Mutating a nanobody against a Halomonas Fis family regulator

A glutamate projects from a helix of our target, a Fis family transcriptional regulator from Halomonas, and hydrogen-bonds to the backbone of a nanobody loop. Every structure and outcome here is a computer prediction, untested at the bench.

Target: MIAKKERGKMERRLTASLTHACEQAKPVLPGFSWLTHEADYQRFPESLVVTWVFDTHPNLANALKGDARQYIEDLTAEALAEAGLDVGDISRHLDFDSEEACQREHGGDWQRRLRTKPTRH

Starting nanobody: DVQLVESGGGLVQPGGSLRLSCVASGFQFYIYIMGWVRQAPGKGLEWVSEIWSMGRSRYADSVKGRFAISRDNAKNTLYLQMNRLKPEDTAVYYCARGEVRSLRIDYAGQGTQVTVSS

The predicted pose of the binder on its target:
Amino acid sequence: MIAKKERGKMERRLTASLTHACEQAKPVLPGFSWLTHEADYQRFPESLVVTWVFDTHPNLANALKGDARQYIEDLTAEALAEAGLDVGDISRHLDFDSEEACQREHGGDWQRRLRTKPTRH
Amino acid sequence: DVQLVESGGGLVQPGGSLRLSCVASGFQFYIYIMGWVRQAPGKGLEWVSEIWSMGRSRYADSVKGRFAISRDNAKNTLYLQMNRLKPEDTAVYYCARGEVRSLRIDYAGQGTQVTVSS
Repeated sequence: MIAKKERGKMERRLTASLTHACEQAKPVLPGFSWLTHEADYQRFPESLVVTWVFDTHPNLANALKGDARQYIEDLTAEALAEAGLDVGDISRHLDFDSEEACQREHGGDWQRRLRTKPTRH
Repeated sequence: DVQLVESGGGLVQPGGSLRLSCVASGFQFYIYIMGWVRQAPGKGLEWVSEIWSMGRSRYADSVKGRFAISRDNAKNTLYLQMNRLKPEDTAVYYCARGEVRSLRIDYAGQGTQVTVSS
């Protein structure tokens, strides 16, 4: 749990560091489009999830393995550390998605799609 | 083919400084954690420092405050600024790719000799 006053500060730090990670990753990862984070600050940092969004399923599938997967894990961990967070198992704080799946399942409505995703506990 | 080429070593008196360089080729340099390891005469490998893609760096306790690791991703180059050198810093220094802090290195260069002697 994190105090209400500190939540705004943490949110600004996370937004800044994750934006930095997004900018670094865009020229490197084929099909990478954007990332976003979600957290329940009453269960922080355990609930924190960073979702990496790719354009198509094939590009997403390639990102889940080998050097690309390791890069995503390392870069996310680095961004969290910049925000002052040291999480144990970075894989528990990652999610992956695609514009293709969002279009198919929610007509491109990311607000709706992200709201239906389970949070990590 | 992956290549790492170190340079900048030499003979220096205690208290002196050196700047090591490592030029990388054959891989996408900026996606990898890079680091320095060293091997003193008759000793095993020792981790010195690592730097992550966005610049986060870590140091062995023996060099903390005296050494500074940096990278120039546009030039595919890793650096180690070594200040206030001591005789116990005498070693061959290797540029490394991989899990450098745990010494699980997948590629390293030929090394550059640093000798600190009065």

Numbering runs sequentially along each chain, without an antibody scheme. All mutations are in the nanobody, and each mutant is built from and compared with the incumbent, the best design so far.

What does G55→R do to a glycine whose backbone hydrogen-bonds to that glutamate, target E78?

Result: A large predicted loss, with no reliable placement of the nanobody. The loop may need glycine's small size or its tolerance of unusual backbone angles.

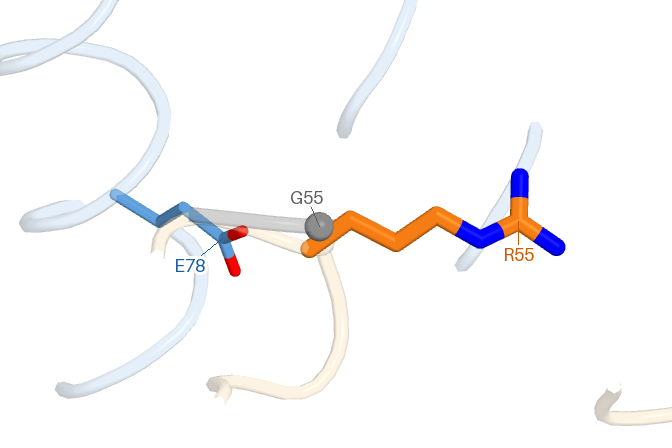
G55→R laid onto the earlier pose beside target E78, with the old residue gray, the new one orange and the target blue. Dashes in these pictures mark polar contacts in a single prediction; a bond that most other predictions lack is treated as absent in the text.

What about Y32→F, which removes the hydroxyl from a tyrosine hydrogen-bonded to target D67?

Result: The mutant is predicted to bind better and becomes the incumbent. F32 only grazes D67, so the contacts do not explain the gain.

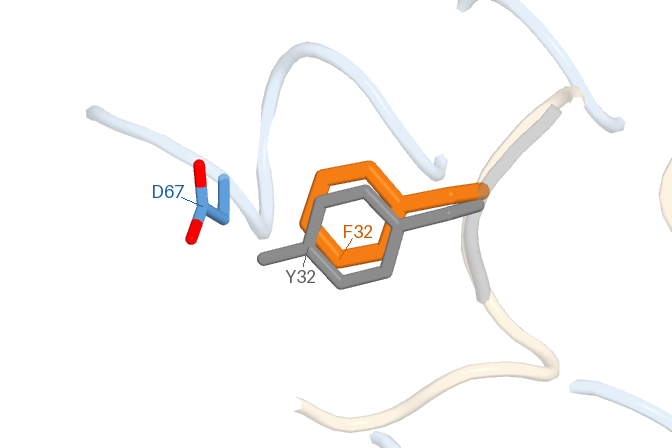
Y32→F beside target D67.

How does S53→T/R56→L fare? Both original residues make backbone hydrogen bonds to target E78, and R56 also rests against E78 and A81.

Result: Predicted affinity is about the same, so the incumbent stays. T53 bonds to target Q24 and E78 through both backbone and side chain, while L56 keeps E78 but loses A81. The mutations could each be neutral or could cancel.

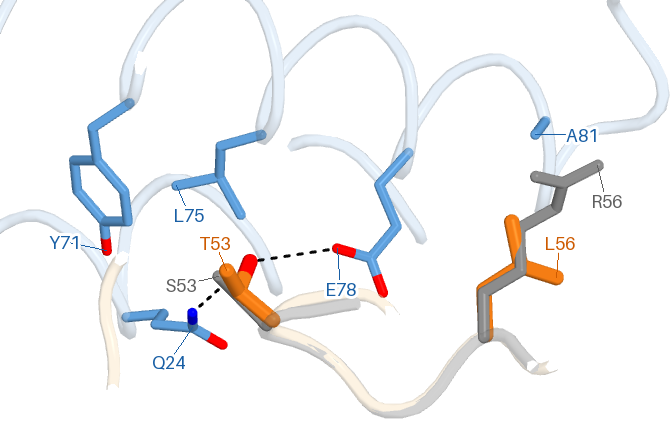
S53→T/R56→L with target Q24, Y71, L75, E78 and A81.

What happens with W52→H, where the tryptophan lies across target D74, A77 and E78?

Result: By the model, this mutant is much less likely to bind, and its position is uncertain. The smaller, more polar ring probably cannot cover this stretch of helix as tryptophan does.

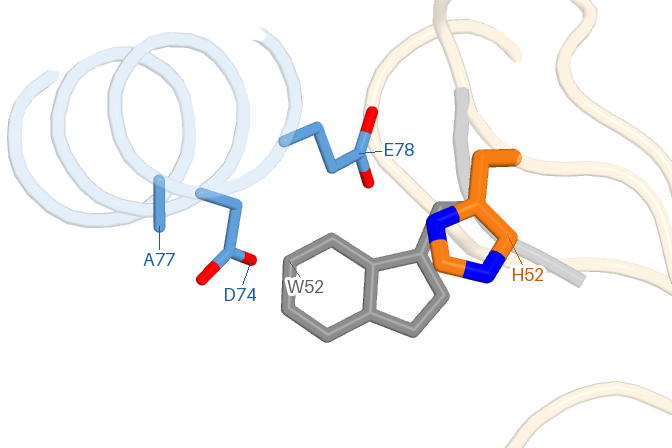
W52→H with target D74, A77 and E78.

Binder M54 nestles among target H20, A21, Q24, L75, E78 and A79, its backbone bonded to E78. What does M54→L do?

Result: Predicted affinity is lower. Leucine loses A79 while keeping the other contacts, which suggests that a branched side chain reaches less deeply between the helices.

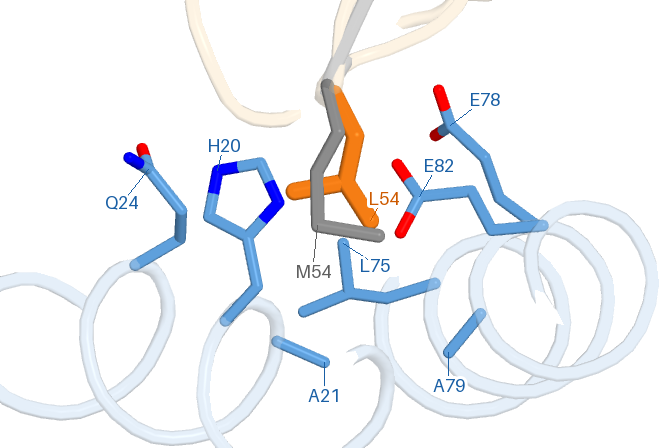
M54→L among target H20, A21, Q24, L75, E78 and A79.

What follows from I31→V, which trims a carbon from an isoleucine touching target Y71?

Result: The mutation is expected to hurt badly, and no dependable complex emerges. Valine may be too short to lie against the aromatic ring.

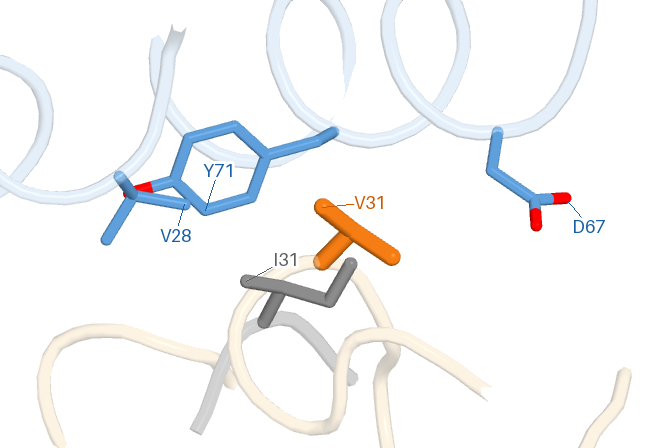
I31→V with target V28, D67 and Y71.

How does G55→T fare in place of the glycine bonded through its backbone to target E78?

Result: It is predicted to bind far worse, with no settled pose. Threonine and arginine differ greatly, so the shared problem is probably the loss of glycine itself.

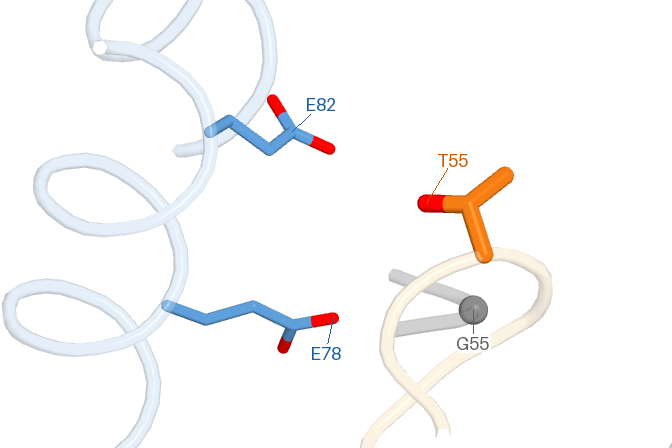
G55→T laid onto the earlier pose, with target E78 and E82.

What if R56→G removes the side chain that rests on target E78 and A81?

Result: Predicted affinity is much lower, and the model cannot place the nanobody with confidence. Since leucine is tolerated here alongside T53, added loop flexibility seems a likelier cause than lost charge.

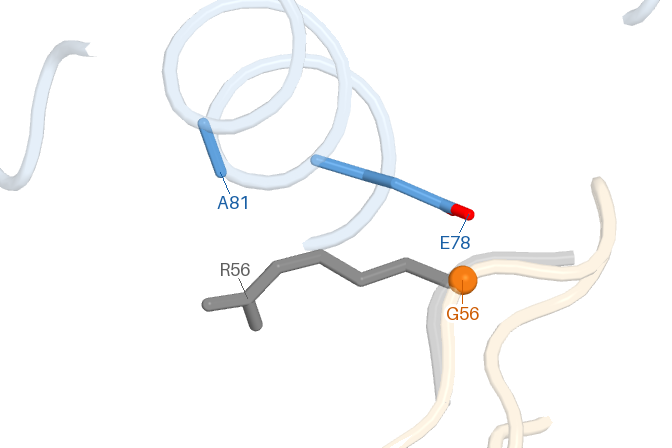
R56→G laid onto the earlier pose, with target E78 and A81.

What does M54→K do where methionine sits between the target helices bearing A21 and L75?

Result: The predicted loss is large and leaves no trustworthy pose. Lysine is also long and unbranched, but its charge is probably costly to bury in this partly nonpolar pocket.

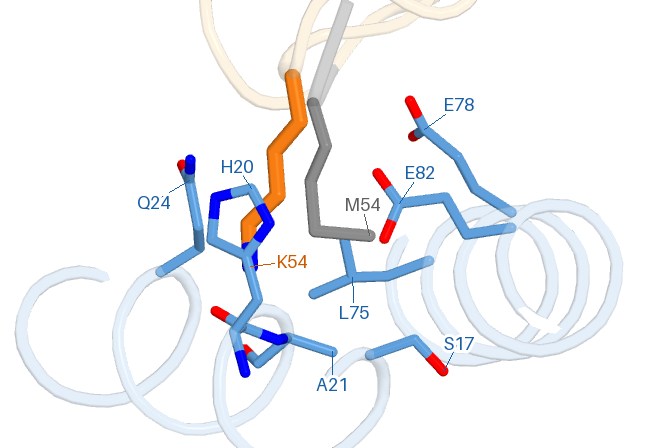
M54→K laid onto the earlier pose, with target H20, A21, Q24, L75 and E78.

How about R56→S, a small polar replacement for the arginine lying against target E78 and A81?

Result: Predicted binding is essentially unchanged, and the incumbent keeps R56. Serine loses A81 but retains the packing and backbone bond with E78, adding a side-chain hydrogen bond to it. A positive charge appears dispensable here.

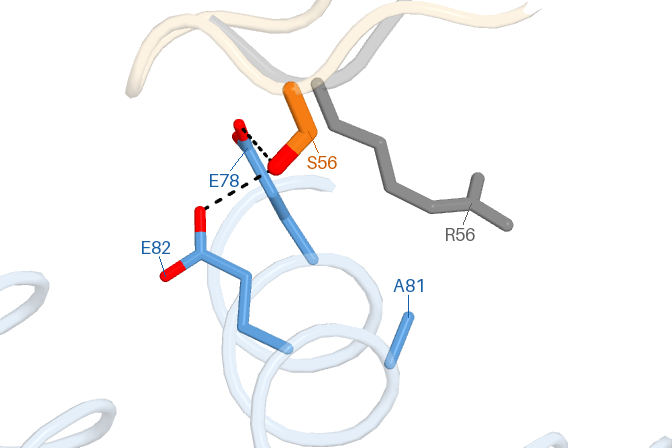
R56→S with target E78, A81 and E82.

In the incumbent, Y30 touches target V28 and I31 touches target Y71. What comes of Y30→T/I31→L?

Result: A predicted gain, and both mutations carry forward. T30 only brushes V28 and Y71, while L31 sits against both. Leucine may bridge this nonpolar patch better, although neither mutation can be credited alone.

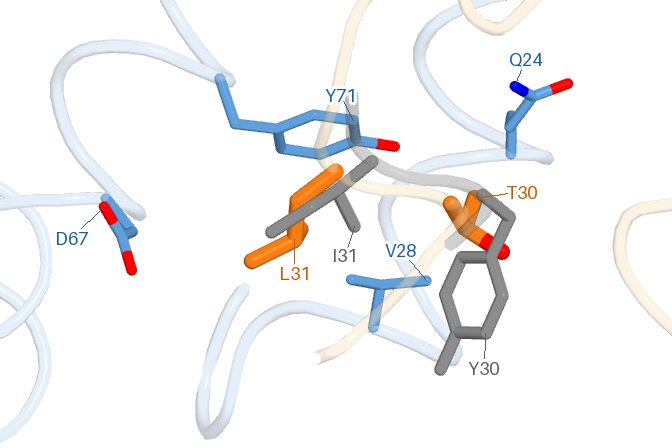
Y30→T/I31→L with target Q24, V28, D67 and Y71.

What does R56→W do, putting a broad aromatic ring where arginine meets target E78 and A81?

Result: The model finds binding much less likely and offers no firm pose. With leucine and serine apparently tolerated, rigid bulk may be the trouble.

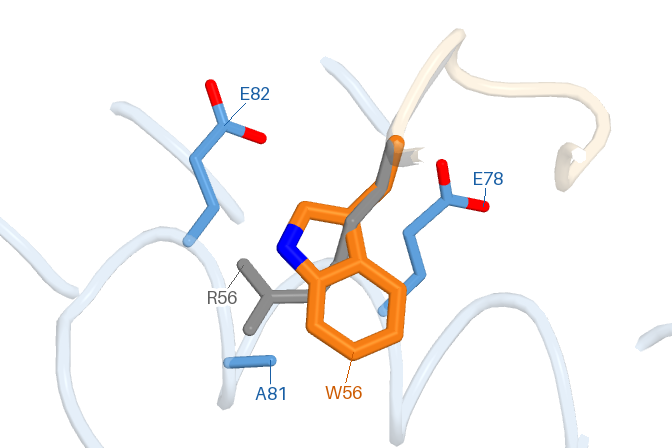
R56→W laid onto the earlier pose, with target E78, A81 and E82.

Binder S53 now makes backbone hydrogen bonds to target Q24 and E78. What happens with S53→G?

Result: Predicted affinity holds about level, so serine stays. G53 keeps the bond to E78 and loses the one to Q24, while binder L31 picks up target D67. The serine side chain seems to contribute little.

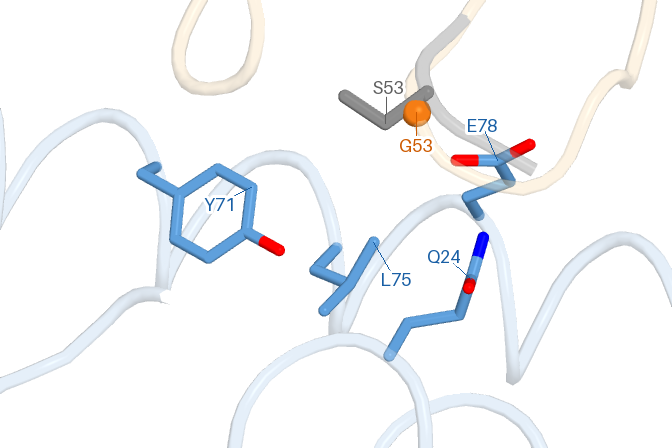
S53→G with target Q24, Y71, L75 and E78.

What about L31→R/I33→Y, where the leucine contacts target V28 and Y71 and the isoleucine contacts target D74?

Result: The pair is expected to hurt greatly, and the binding geometry becomes uncertain. A charge on the nonpolar patch, crowding by tyrosine, or both could be responsible.

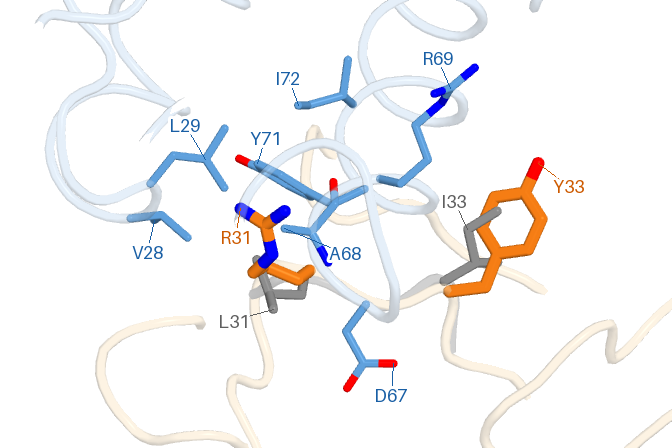
L31→R/I33→Y laid onto the earlier pose, with target residues including V28, D67, A68 and Y71.

How does L31→M fare, swapping the leucine on target V28 and Y71 for a longer, unbranched chain?

Result: Predicted affinity is higher, making this the incumbent. M31 keeps both contacts and extends to target D67 and A68. Its reach and flexibility probably let it cover more of the patch without adding charge.

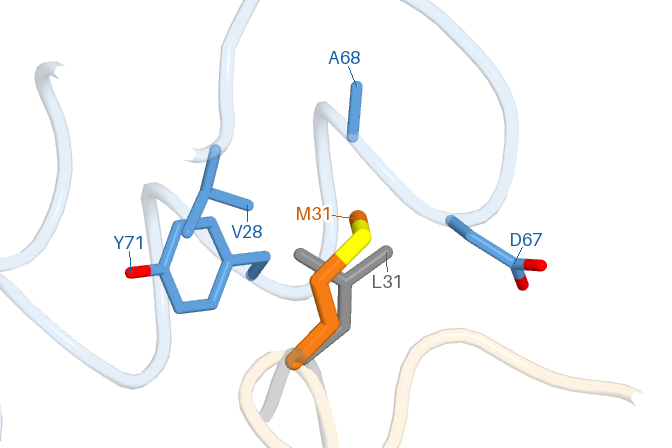
L31→M with target V28, D67, A68 and Y71.

What does S53→L do to a serine whose contact in this incumbent is a backbone bond to target E78?

Result: The mutant is predicted to bind better and takes over. L53 keeps that bond, adds a backbone bond to target Q24 and settles against target Y71, D74 and L75, though binder T30 loses touch with target V28. Leucine likely fills space that serine, threonine and glycine leave open.

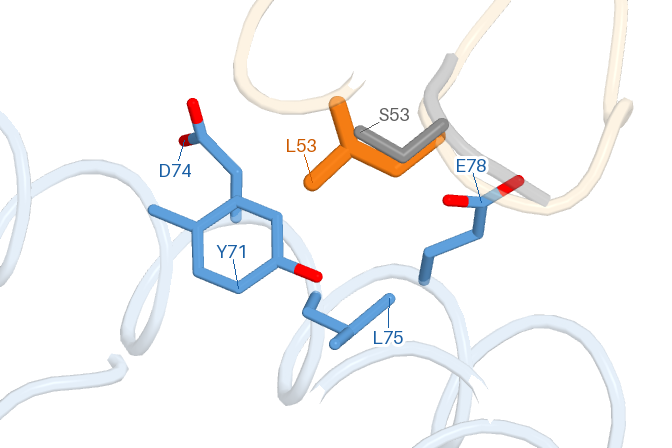
S53→L with target Y71, D74, L75 and E78.

What if M54→F puts a ring where methionine contacts target H20, A21, Q24, L75, E78 and A79?

Result: A predicted loss. Phenylalanine keeps all those contacts and adds target E82, so contacts alone do not explain it. A rigid ring may fit the pocket less comfortably.

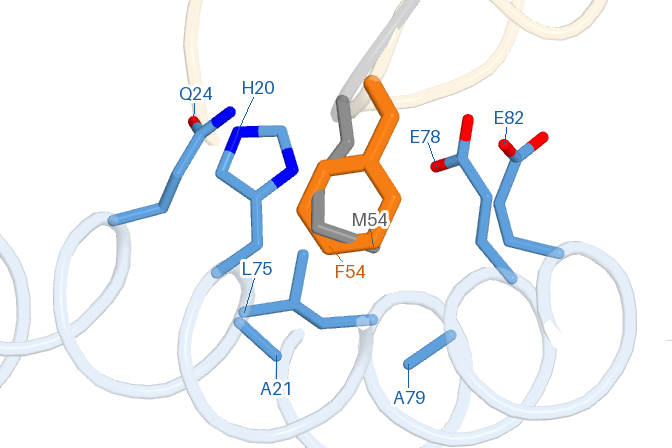
M54→F among target H20, A21, Q24, L75, E78, A79 and E82.

How does M54→R fare in the same pocket, where methionine touches target A21, L75 and their neighbors?

Result: It is predicted to bind worse, and methionine stays. R54 hydrogen-bonds to target H20 and forms a salt bridge with target E82, but gives up A21, Q24 and A79. The polar contacts may partly repay the lost packing, which could explain why arginine costs less than lysine.

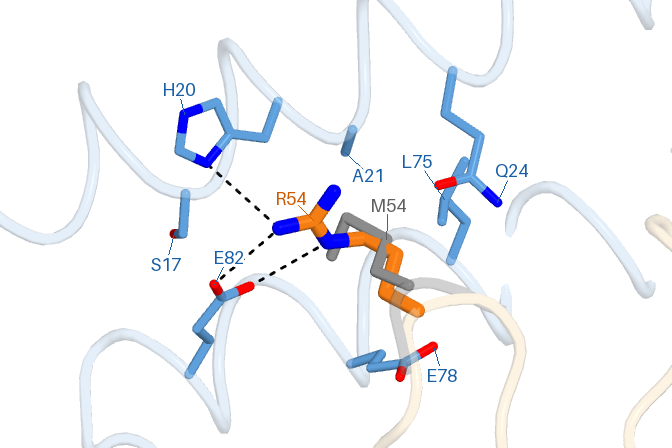
M54→R among target H20, A21, Q24, L75, E78 and E82.

The best design overall carries Y30→T/I31→M/Y32→F/S53→L. It is predicted to bind far better than the start, with a confidently modelled interface.

Final nanobody: DVQLVESGGGLVQPGGSLRLSCVASGFQFTMFIMGWVRQAPGKGLEWVSEIWLMGRSRYADSVKGRFAISRDNAKNTLYLQMNRLKPEDTAVYYCARGEVRSLRIDYAGQGTQVTVSS

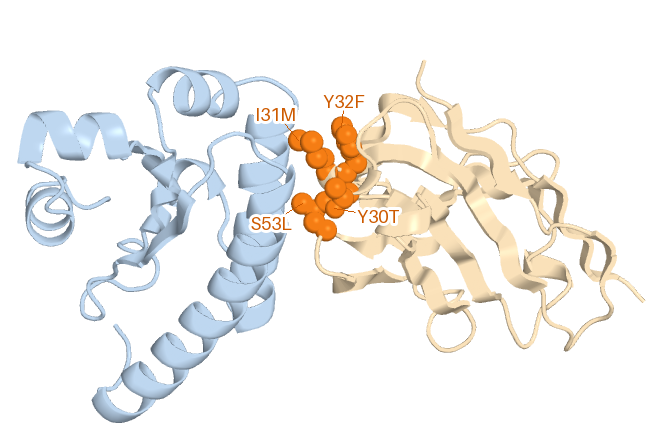
The final complex, with the target pale blue, the nanobody pale orange and side chains that differ from the start as orange spheres.

Against this target, the predictions favor a binder loop at positions 53 to 56 that holds target E78 through backbone hydrogen bonds, surrounded by well-fitted nonpolar side chains. That means tryptophan at 52 across target D74 and E78, leucine at 53 against target Y71, D74 and L75, methionine at 54 between the helices, and glycine at 55. Position 56 accepts arginine or serine, and apparently leucine. In the neighboring binder loop, they favor methionine at 31 over target V28 and Y71, and phenylalanine at 32 beside target D67. Binder T30 and I33 are never varied alone, so their preferences remain open.

The predictions disfavor valine at 31, histidine at 52, a side chain at 55, and glycine or tryptophan at 56. At 54, branched, aromatic and charged replacements all fall short of methionine, even when they add contacts.